# Shaping a minibinder against a DinB family protein

A tryptophan on a surface loop marks one edge of this site on a DinB family protein from Chloroflexota. Beyond it lie helices bearing aromatic residues and a cluster of histidines. The starting design was a helical minibinder of 75 residues. All structures and outcomes here come from computational prediction, and none was measured in an experiment.

Target sequence: MTIIDNQMLWRQFGVAIDMFSDALRDCPEELWEKRLWEDRPDQWVAAGFSAFWYLCYHTLFWLDLYLTGAEEGFAPPAPFDLVEMDAGEVLPRTYTREELLRYLEYCRRKCQETIGALSTEQAYRLCRFPWGELPFAELQLYNLRHVQEHAAQLRMFLGQQAGKSTG

Starting binder: MPSRLLRVIAFKRRVRQVARFAALGDTNGLYAGVRQLRELLREAEESGDIPADVIDAARRVLRRLEEEEERRRRR

Backbone model:
């Protein structure tokens, strides 16, 4: 291992995924479709993309894609569609907690296999996206940061809503 | 080469994706997306393939996102 210790990286991913998982599991049914912030829909963005369930789907979709390291040919497992990459004009049907938990476990296994067995050669592999190029290992730091950002947003939202209830 | 219609569809798709990242509160997507959208608009203006009303609408999106990026950097 030359540029990153894959077991250290996996441990950090594991914690971030656990934090995300805890928020997903902790969400009360009445908040599942609640928006984390107010939307201003327009010709580009329909209302509802900040819904709790959608943010969970968004997080898992990009975790999955970035573990692959390329957009070309990528598809999530059924029943999830490509709305994140195709930038569809409307939301898909609401995904259930059970569906998203299965996707989460799929992503966890993929992450463990990918990062846990990361070789130096794989870590230096260049990944190309419309926004730039970077080595696969650096892409995974980007990926980890993204999971952590959304996990924190979801947890903050749940805490704010619980404070209102207890408050 | 994709037809003019397909190029307009692809342009709109990228603008929607960047705008969606902002609406989602996705900071990673916002920062990368603002840079990408600047380049897309420059190319669209140079090519002449994208209708002016579509370019104007996309420019308004970019302006909003740049203001949001600036506010975040001032903190």
């Amino acid at each position: 291992m030359t540029i990153i210790d894959n077991q250290m990286l996996w441990r950090q991913f594991g914690v971030a995924i656990d934090m995300f998982s805890d928020a997903l599991r902790d969400c009360p049914e009445e908040l599942w479709e609640k928006r984390l912030w107010e939307d201003r829909p327009d010709q580009w963005v329909a209302a509802g993309f900040s819904a709790f369930w959608y943010l969970c789907y968004h997080t898992l979709f990009w975790l999955d894609l970035y573990l692959t390291g390329a957009e070309e040919g990528f598809a999530p497992p059924a029943p999830f569609d490509l709305v994140e990459m195709d930038a569809g004009e409307v939301l898909p049907r609401t995904y259930t907690r059970e569906e998203l938990l299965r996707y989460l476990e799929y992503c966890r296994r993929k992450c463990q296999e990918t990062i846990g067995a990361l070789s130096t050669e794989q870590a230096y592999r260049l990944c190309r996206f419309p926004w730039g190029e970077l080595p696969f290992a650096e892409l995974q730091l980007y990926n980890l940061r993204h999971v952590q950002e959304h996990a924190a947003q979801l947890r903050m939202f749940l805490g704010q809503q619980a404070g209102k209830s207890t408050g | 080469m994709p037809s003019r219609l397909l190029r307009v569809i692809a342009f709109k798709r990228r603008v929607r994706q960047v705008a969606r990242f902002a609406a989602l509160g996705d900071t990673n997507g916002l920062y990368a997306g603002v840079r990408q959208l600047r380049e897309l608009l420059r190319e669209a203006e140079e090519s002449g393939d994208i209708p002016a009303d579509v370019i104007d609408a996309a420019r308004r999106v970019l302006r909003r996102l740049e203001e949001e990026e600036e506010r975040r950097r001032r903190r």

Every mutation was made in the binder, and each variant was built on and compared with the reference, the best design up to that point.

## The loop tryptophan and the flanking helices

The first variant combined Val15Leu and Arg20Asn in helix 1 with Ala57Leu and Arg64Asn in helix 3. Val15 and Ala57 had packed against the target's loop tryptophan, Trp44, and Arg64 had formed a salt bridge with its Asp42. Arg20 had lain against target Phe49 and Ala87, hydrogen bonding to the backbone of Val83 and Gly88.

The set was predicted to destabilize the complex severely and was dropped. No reliable binding pose emerged. Shortening both arginines may have removed polar anchors, and the leucines may have crowded the tryptophan, but these effects could not be separated.

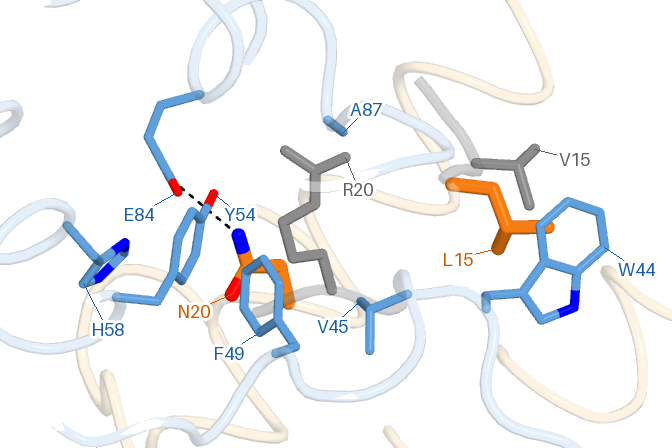
Arg20Asn and Val15Leu near target Trp44, Phe49 and Ala87, with old side chains in gray, new ones in orange and target residues in blue. Throughout, dashed lines are the polar contacts of just the one model drawn; the text goes by what most predictions agree on, which may be fewer bonds.

Glu39Lys reversed a charge in helix 2, where the glutamate had made no lasting contact with the target. The mutation was computed to be favorable, and this variant became the reference. Lys39 only grazed target Pro130, while binder Arg20 gained a hydrogen bond to target Tyr54. A better charge match with a target rich in acidic residues is plausible, though the local contacts explained little.

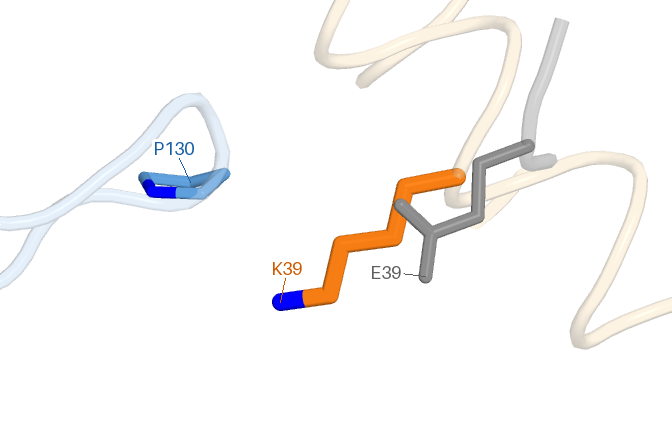
Glu39Lys beside target Pro130.

## The binder loop and the histidine cluster

Asp26Glu lengthened a side chain in the loop between helices 1 and 2. The aspartate had hydrogen bonded to target His58 and His146 and packed on His150, close to the like charge of Glu149.

The variant was predicted to bind far more weakly and was set aside. Glu26 hydrogen bonded to the whole histidine cluster, but its neighbors paid: binder Leu24 lost its packing on target Tyr54, Gly25 its backbone bond to Gln153, and Thr27 a bond to Glu149. The extra methylene probably displaced the loop, so better contacts at one position concealed a poorer overall fit.

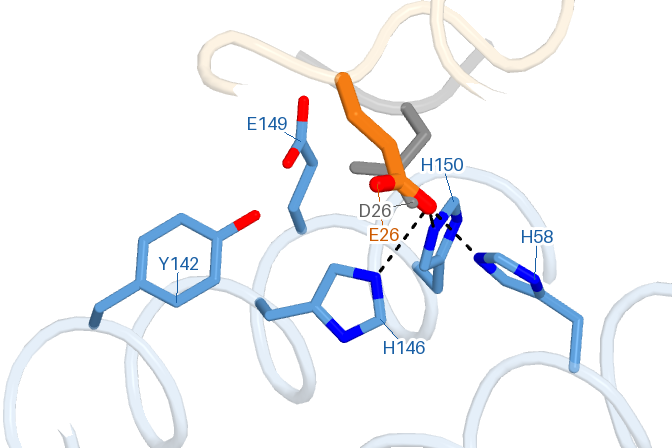
Asp26Glu among target His58, His146, Glu149 and His150.

Next door, Gly25Asp added a side chain where only the backbone had bonded to target Gln153. This was computed to be unfavorable and was not kept. Asp25 preserved that bond and packed on target Trp37, but binder Arg16 lost its backbone bond to Ala87, and binder Asn28 its packing on His146. Glycine adopts backbone angles that strain other residues, which may matter in this turn.

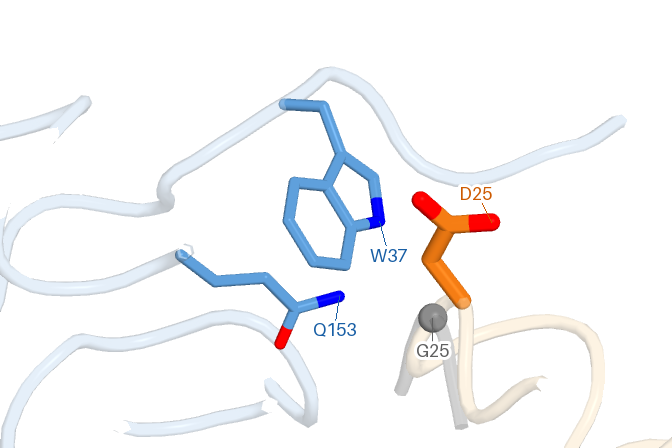
Gly25Asp with target Trp37 and Gln153.

## The aromatic patch and its surroundings

Arg13Asp, Leu24Ala, Val61Ile and Arg72Lys came together. At the end of helix 1, Leu24 had nestled among target Phe49, Tyr54, Leu55 and His58. Arg13 had rested on target Asp86 and Val61 on Trp44, while Arg72 had brushed Glu149.

The combination was computed to be highly unfavorable and was discarded. The model could not place the binder with confidence. Alanine would leave a largely hydrophobic patch unfilled, and Asp13 would bring a negative charge near target Asp86, so either could have contributed.

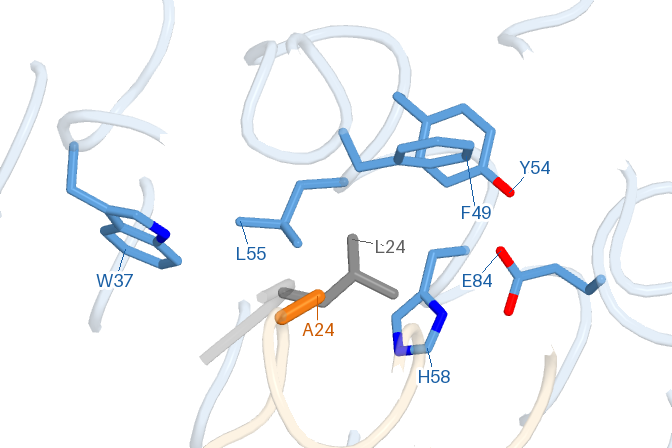
Leu24Ala, laid onto the earlier design's pose, near target Phe49, Tyr54, Leu55 and His58.

Another variant carried Arg16Lys, Asn28Val and Ala57Arg. Arg16 had packed on target Trp44, paired with Glu89 and bonded to the backbone of Ala87. Asn28 had hydrogen bonded to target Tyr142 and Arg145 and touched His146, and Ala57 had met Trp44.

Predicted binding was essentially unchanged, so the reference stayed. Lys16 kept the salt bridge, and Val28 packed on target Tyr142, Arg145 and His146, with a backbone bond to Glu149. Arg57 still reached the tryptophan, though binder Val61 no longer did. Packing may have compensated for lost hydrogen bonds.

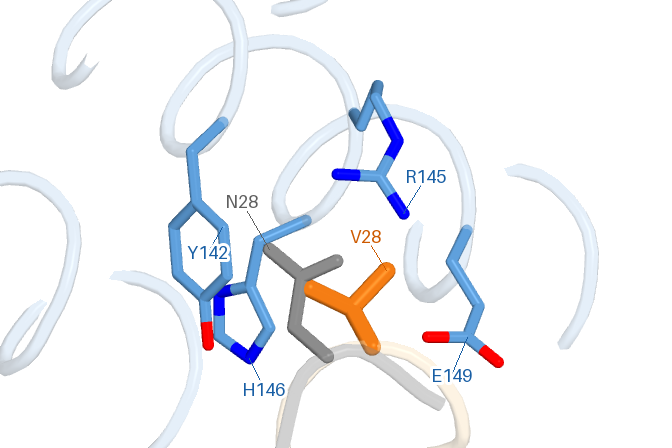
Asn28Val against target Tyr142, Arg145, His146 and Glu149.

Leu24Gly removed the side chain that had sat among target Phe49, Tyr54, Leu55 and His58. This single mutation was predicted to destabilize the complex greatly and was not retained. As with the alanine-containing variant, no dependable pose was found. The leucine was probably a hydrophobic anchor, although glycine could also have loosened the end of the helix.

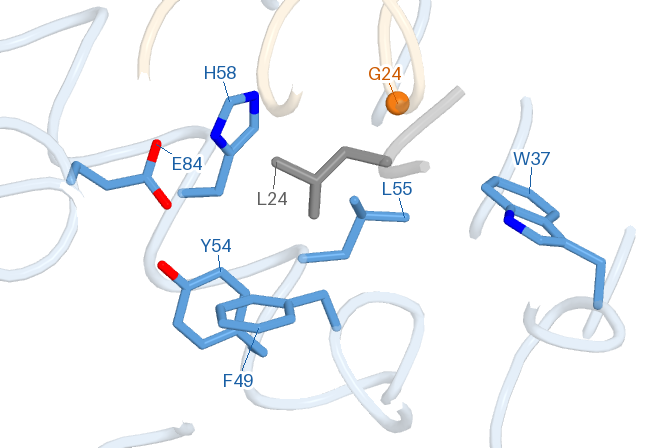
Leu24Gly, laid onto the earlier design's pose, with target Phe49, Tyr54, Leu55 and His58.

## The acidic rim

Gln17Arg was joined by Gln36His and Arg72Lys. Gln17 had bonded to the backbone of target Glu84, Gln36 had packed on Pro130 and Trp131, and Arg72 had lightly touched Glu149.

This variant was predicted to bind more tightly and became the reference. Arg17 formed a salt bridge with target Glu71, replacing the one from binder Arg14. His36 kept the glutamine's packing partners, and Lys72 had no persistent contact. Binder Arg16 gained packing on target Ala87, while Arg20 lost its bond to Tyr54. Position 17 may offer a better approach to the glutamate, but its contribution was not isolated.

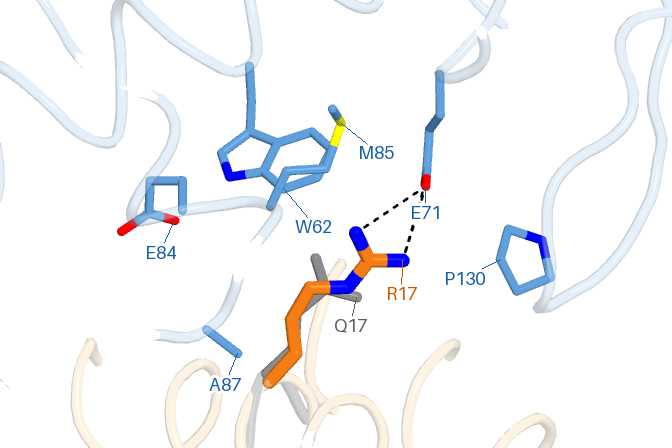
Gln17Arg near target Glu71, Glu84 and Met85.

Arg13Met, Arg35Lys and Arg64Val then replaced three arginines. Arg13 had skimmed target Asp86 and Ala87, Arg35 had just reached Trp131, and Arg64 had paired with Asp42.

The result was computed to be unfavorable, and the arginines stayed. Met13 packed on target Asp86 and Lys35 remained marginal, while Val64 lost steady contact. The missing salt bridge and the reduced positive charge beside acidic residues were likely costs.

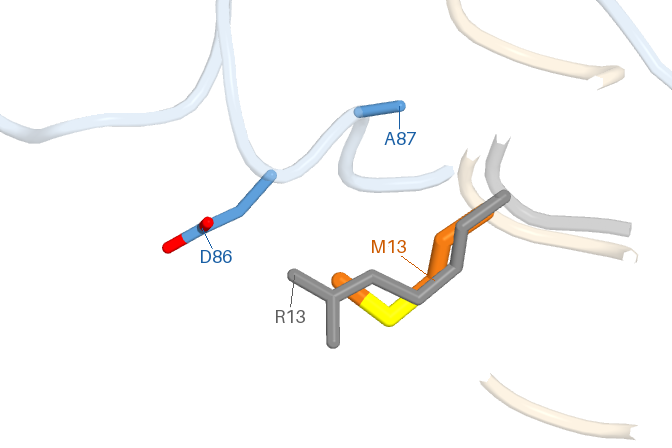
Arg13Met beside target Asp86 and Ala87.

Lys12Leu, Arg13Tyr, Ala19Gln and Ala57Ile were tried together. Lys12 and Ala57 had packed on target Trp44. Ala19 had made glancing contact with Trp44 and Val45, as Arg13 had with Asp86 and Ala87.

Predicted binding was much weaker, and the set was dropped. Tyr13 bonded to the backbone of target Met85 and Gln19 packed on Trp44, but Leu12 and Ile57 both lost hold of the tryptophan. Binder Arg16 also lost its salt bridge to target Glu89 and its bond to Ala87. The new shapes may have shifted the helices away from this edge.

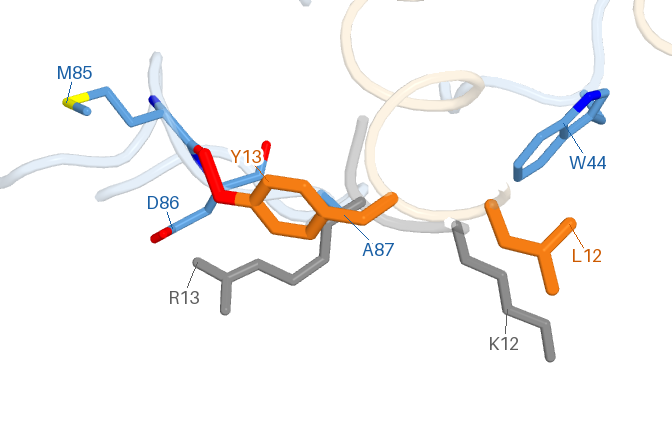
Arg13Tyr and Lys12Leu near target Trp44, Met85, Asp86 and Ala87.

## Helix 2 and the adjoining loop

Arg14Gln, Asn28Val, Gly29Gln and Ala32Asn formed the next variant. Arg14 had packed on target Pro130 and Ala32 on Trp131. Asn28 had engaged target Tyr142, Arg145 and His146, while Gly29 had scarcely reached Tyr142.

These mutations were predicted to stabilize the complex, and all were carried into a new reference. Gln29 packed on target Trp62, Tyr66 and His146, hydrogen bonding to the latter two. Asn32 kept the tryptophan contact and bonded to target Tyr142, Val28 packed from Tyr142 to Glu149, and Gln14 had no steady partner. Binder Arg17, Arg20 and Leu24 also gained hydrogen bonds. Because Asn28Val had appeared earlier in a neutral variant, the amides at 29 and 32 were the more appealing explanation, though neither was tested alone.

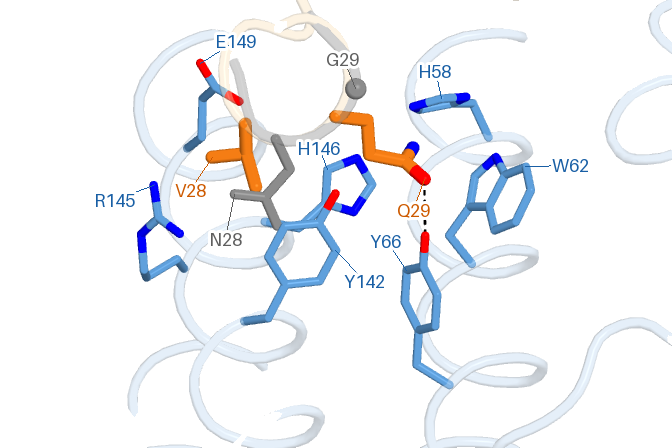
Asn28Val and Gly29Gln among target Trp62, Tyr66, Tyr142, Arg145 and His146.

Arg20Ser, Gly25Arg and Asp26Tyr followed. Arg20 had packed on target Phe49 and bonded to the backbone of Ala87 and Gly88. Gly25 had bonded to target Gln153, and Asp26 by now to His58, His146 and His150.

The variant was computed to be strongly unfavorable and was left behind. Ser20 retained only the phenylalanine contact, and Arg25 packed on target Trp37 while keeping its backbone bond. Tyr26 lay against the target without hydrogen bonding to the histidines. Added bulk apparently could not replace these polar interactions.

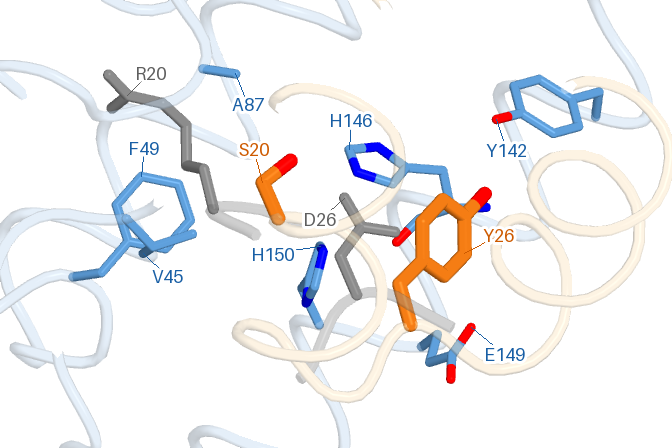
Asp26Tyr and Arg20Ser with target Phe49, Ala87, His146 and His150.

Ala23Val and Val28Lys accompanied a repeat of Asp26Glu. Ala23 had made a backbone bond to target Trp37, Asp26 had engaged the histidines, and Val28 had packed on Tyr142, Arg145, His146 and Glu149.

The trio was predicted to bind far more weakly and was not adopted. Val23 added packing on target Asp39, Phe49 and Ser50, but Lys28 barely reached Tyr142. Glu26 again held the histidines while binder Gly25 lost its bond to target Gln153, supporting the idea that glutamate was too long.

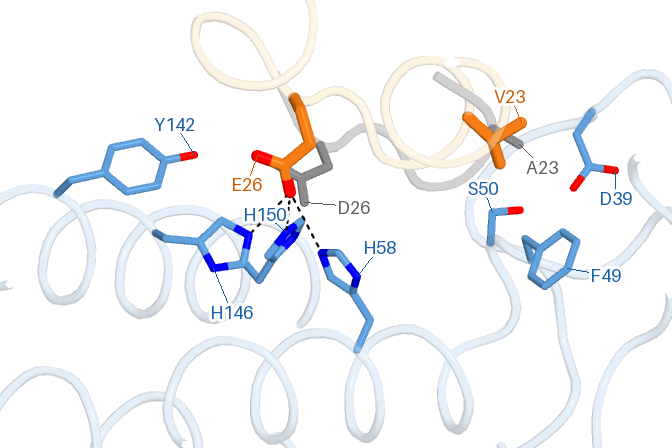
Asp26Glu and Ala23Val near target Phe49, Ser50, His58, His146 and His150.

Asp26Asn removed the charge but kept the size of the residue bonded to the target's histidines. It was computed to be unfavorable, though less so than glutamate had been, and the aspartate stayed. Asn26 bonded only to target His58 and packed on His150. An amide has a donor where a carboxylate has an acceptor, which probably suited the cluster less well despite relieving the like charge near target Glu149.

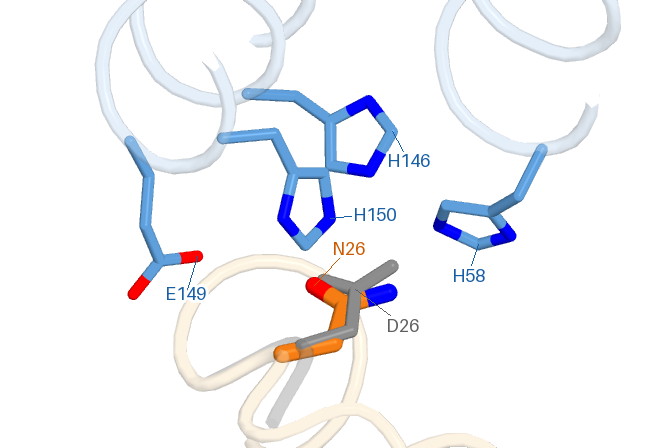
Asp26Asn with target His58, His146, Glu149 and His150.

## Helix 1 at the loop tryptophan

Lys12Tyr put an aromatic ring where lysine had packed on target Trp44. The variant was predicted to bind more weakly and was not kept. Tyr12 packed on the same tryptophan, so the contacts did not explain the decline. Lost positive charge near target Glu89 was one possibility.

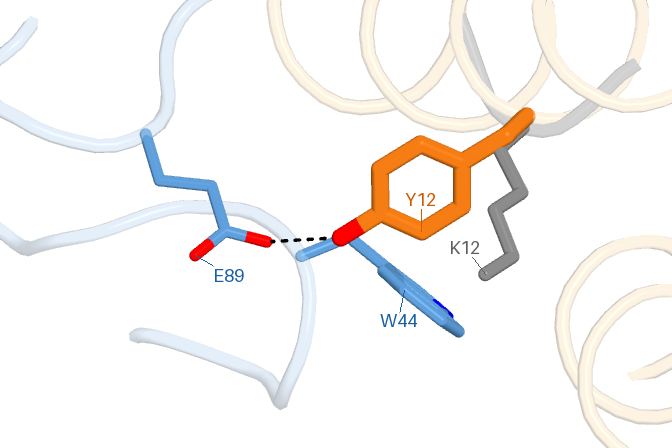
Lys12Tyr beside target Trp44 and Glu89.

## The assembled interface

The best design overall carried Arg14Gln, Gln17Arg, Asn28Val, Gly29Gln, Ala32Asn, Gln36His, Glu39Lys and Arg72Lys. It was predicted to bind far more tightly than the start, with a confidently modelled interface.

Final binder: MPSRLLRVIAFKRQVRRVARFAALGDTVQLYNGVRHLRKLLREAEESGDIPADVIDAARRVLRRLEEEEERKRRR

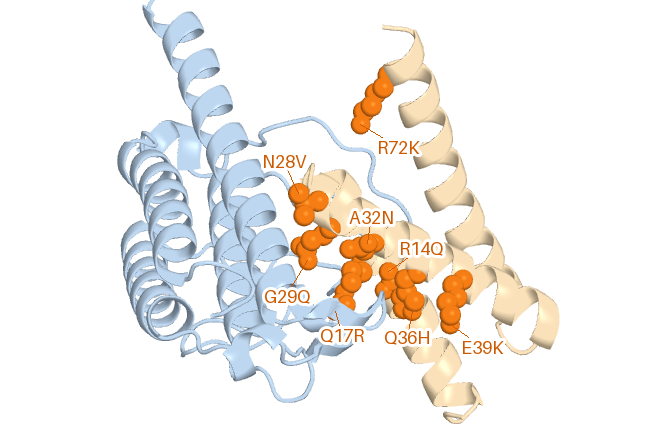
The final complex, with the target in pale blue, the binder in pale orange and side chains that differ from the start as orange spheres.

The predictions favored a precisely fitted core: binder Leu24 filling the patch around target Tyr54, Leu55 and His58, glycine at 25, and a short carboxylate at 26 facing the histidines. With less certain individual credit, they favored valine at 28 and amides at 29 and 32 that reached target Tyr66, His146 and Tyr142.

Around the rim, they favored long basic side chains: binder Lys12 and Arg16 at target Trp44, Arg17 at Glu71, Arg20 along the backbone at Ala87 and Gly88, and Arg64 at Asp42. They argued against shrinking Leu24, adding a side chain at 25, lengthening or neutralizing Asp26, and trading the rim's positive charges for hydrophobic bulk.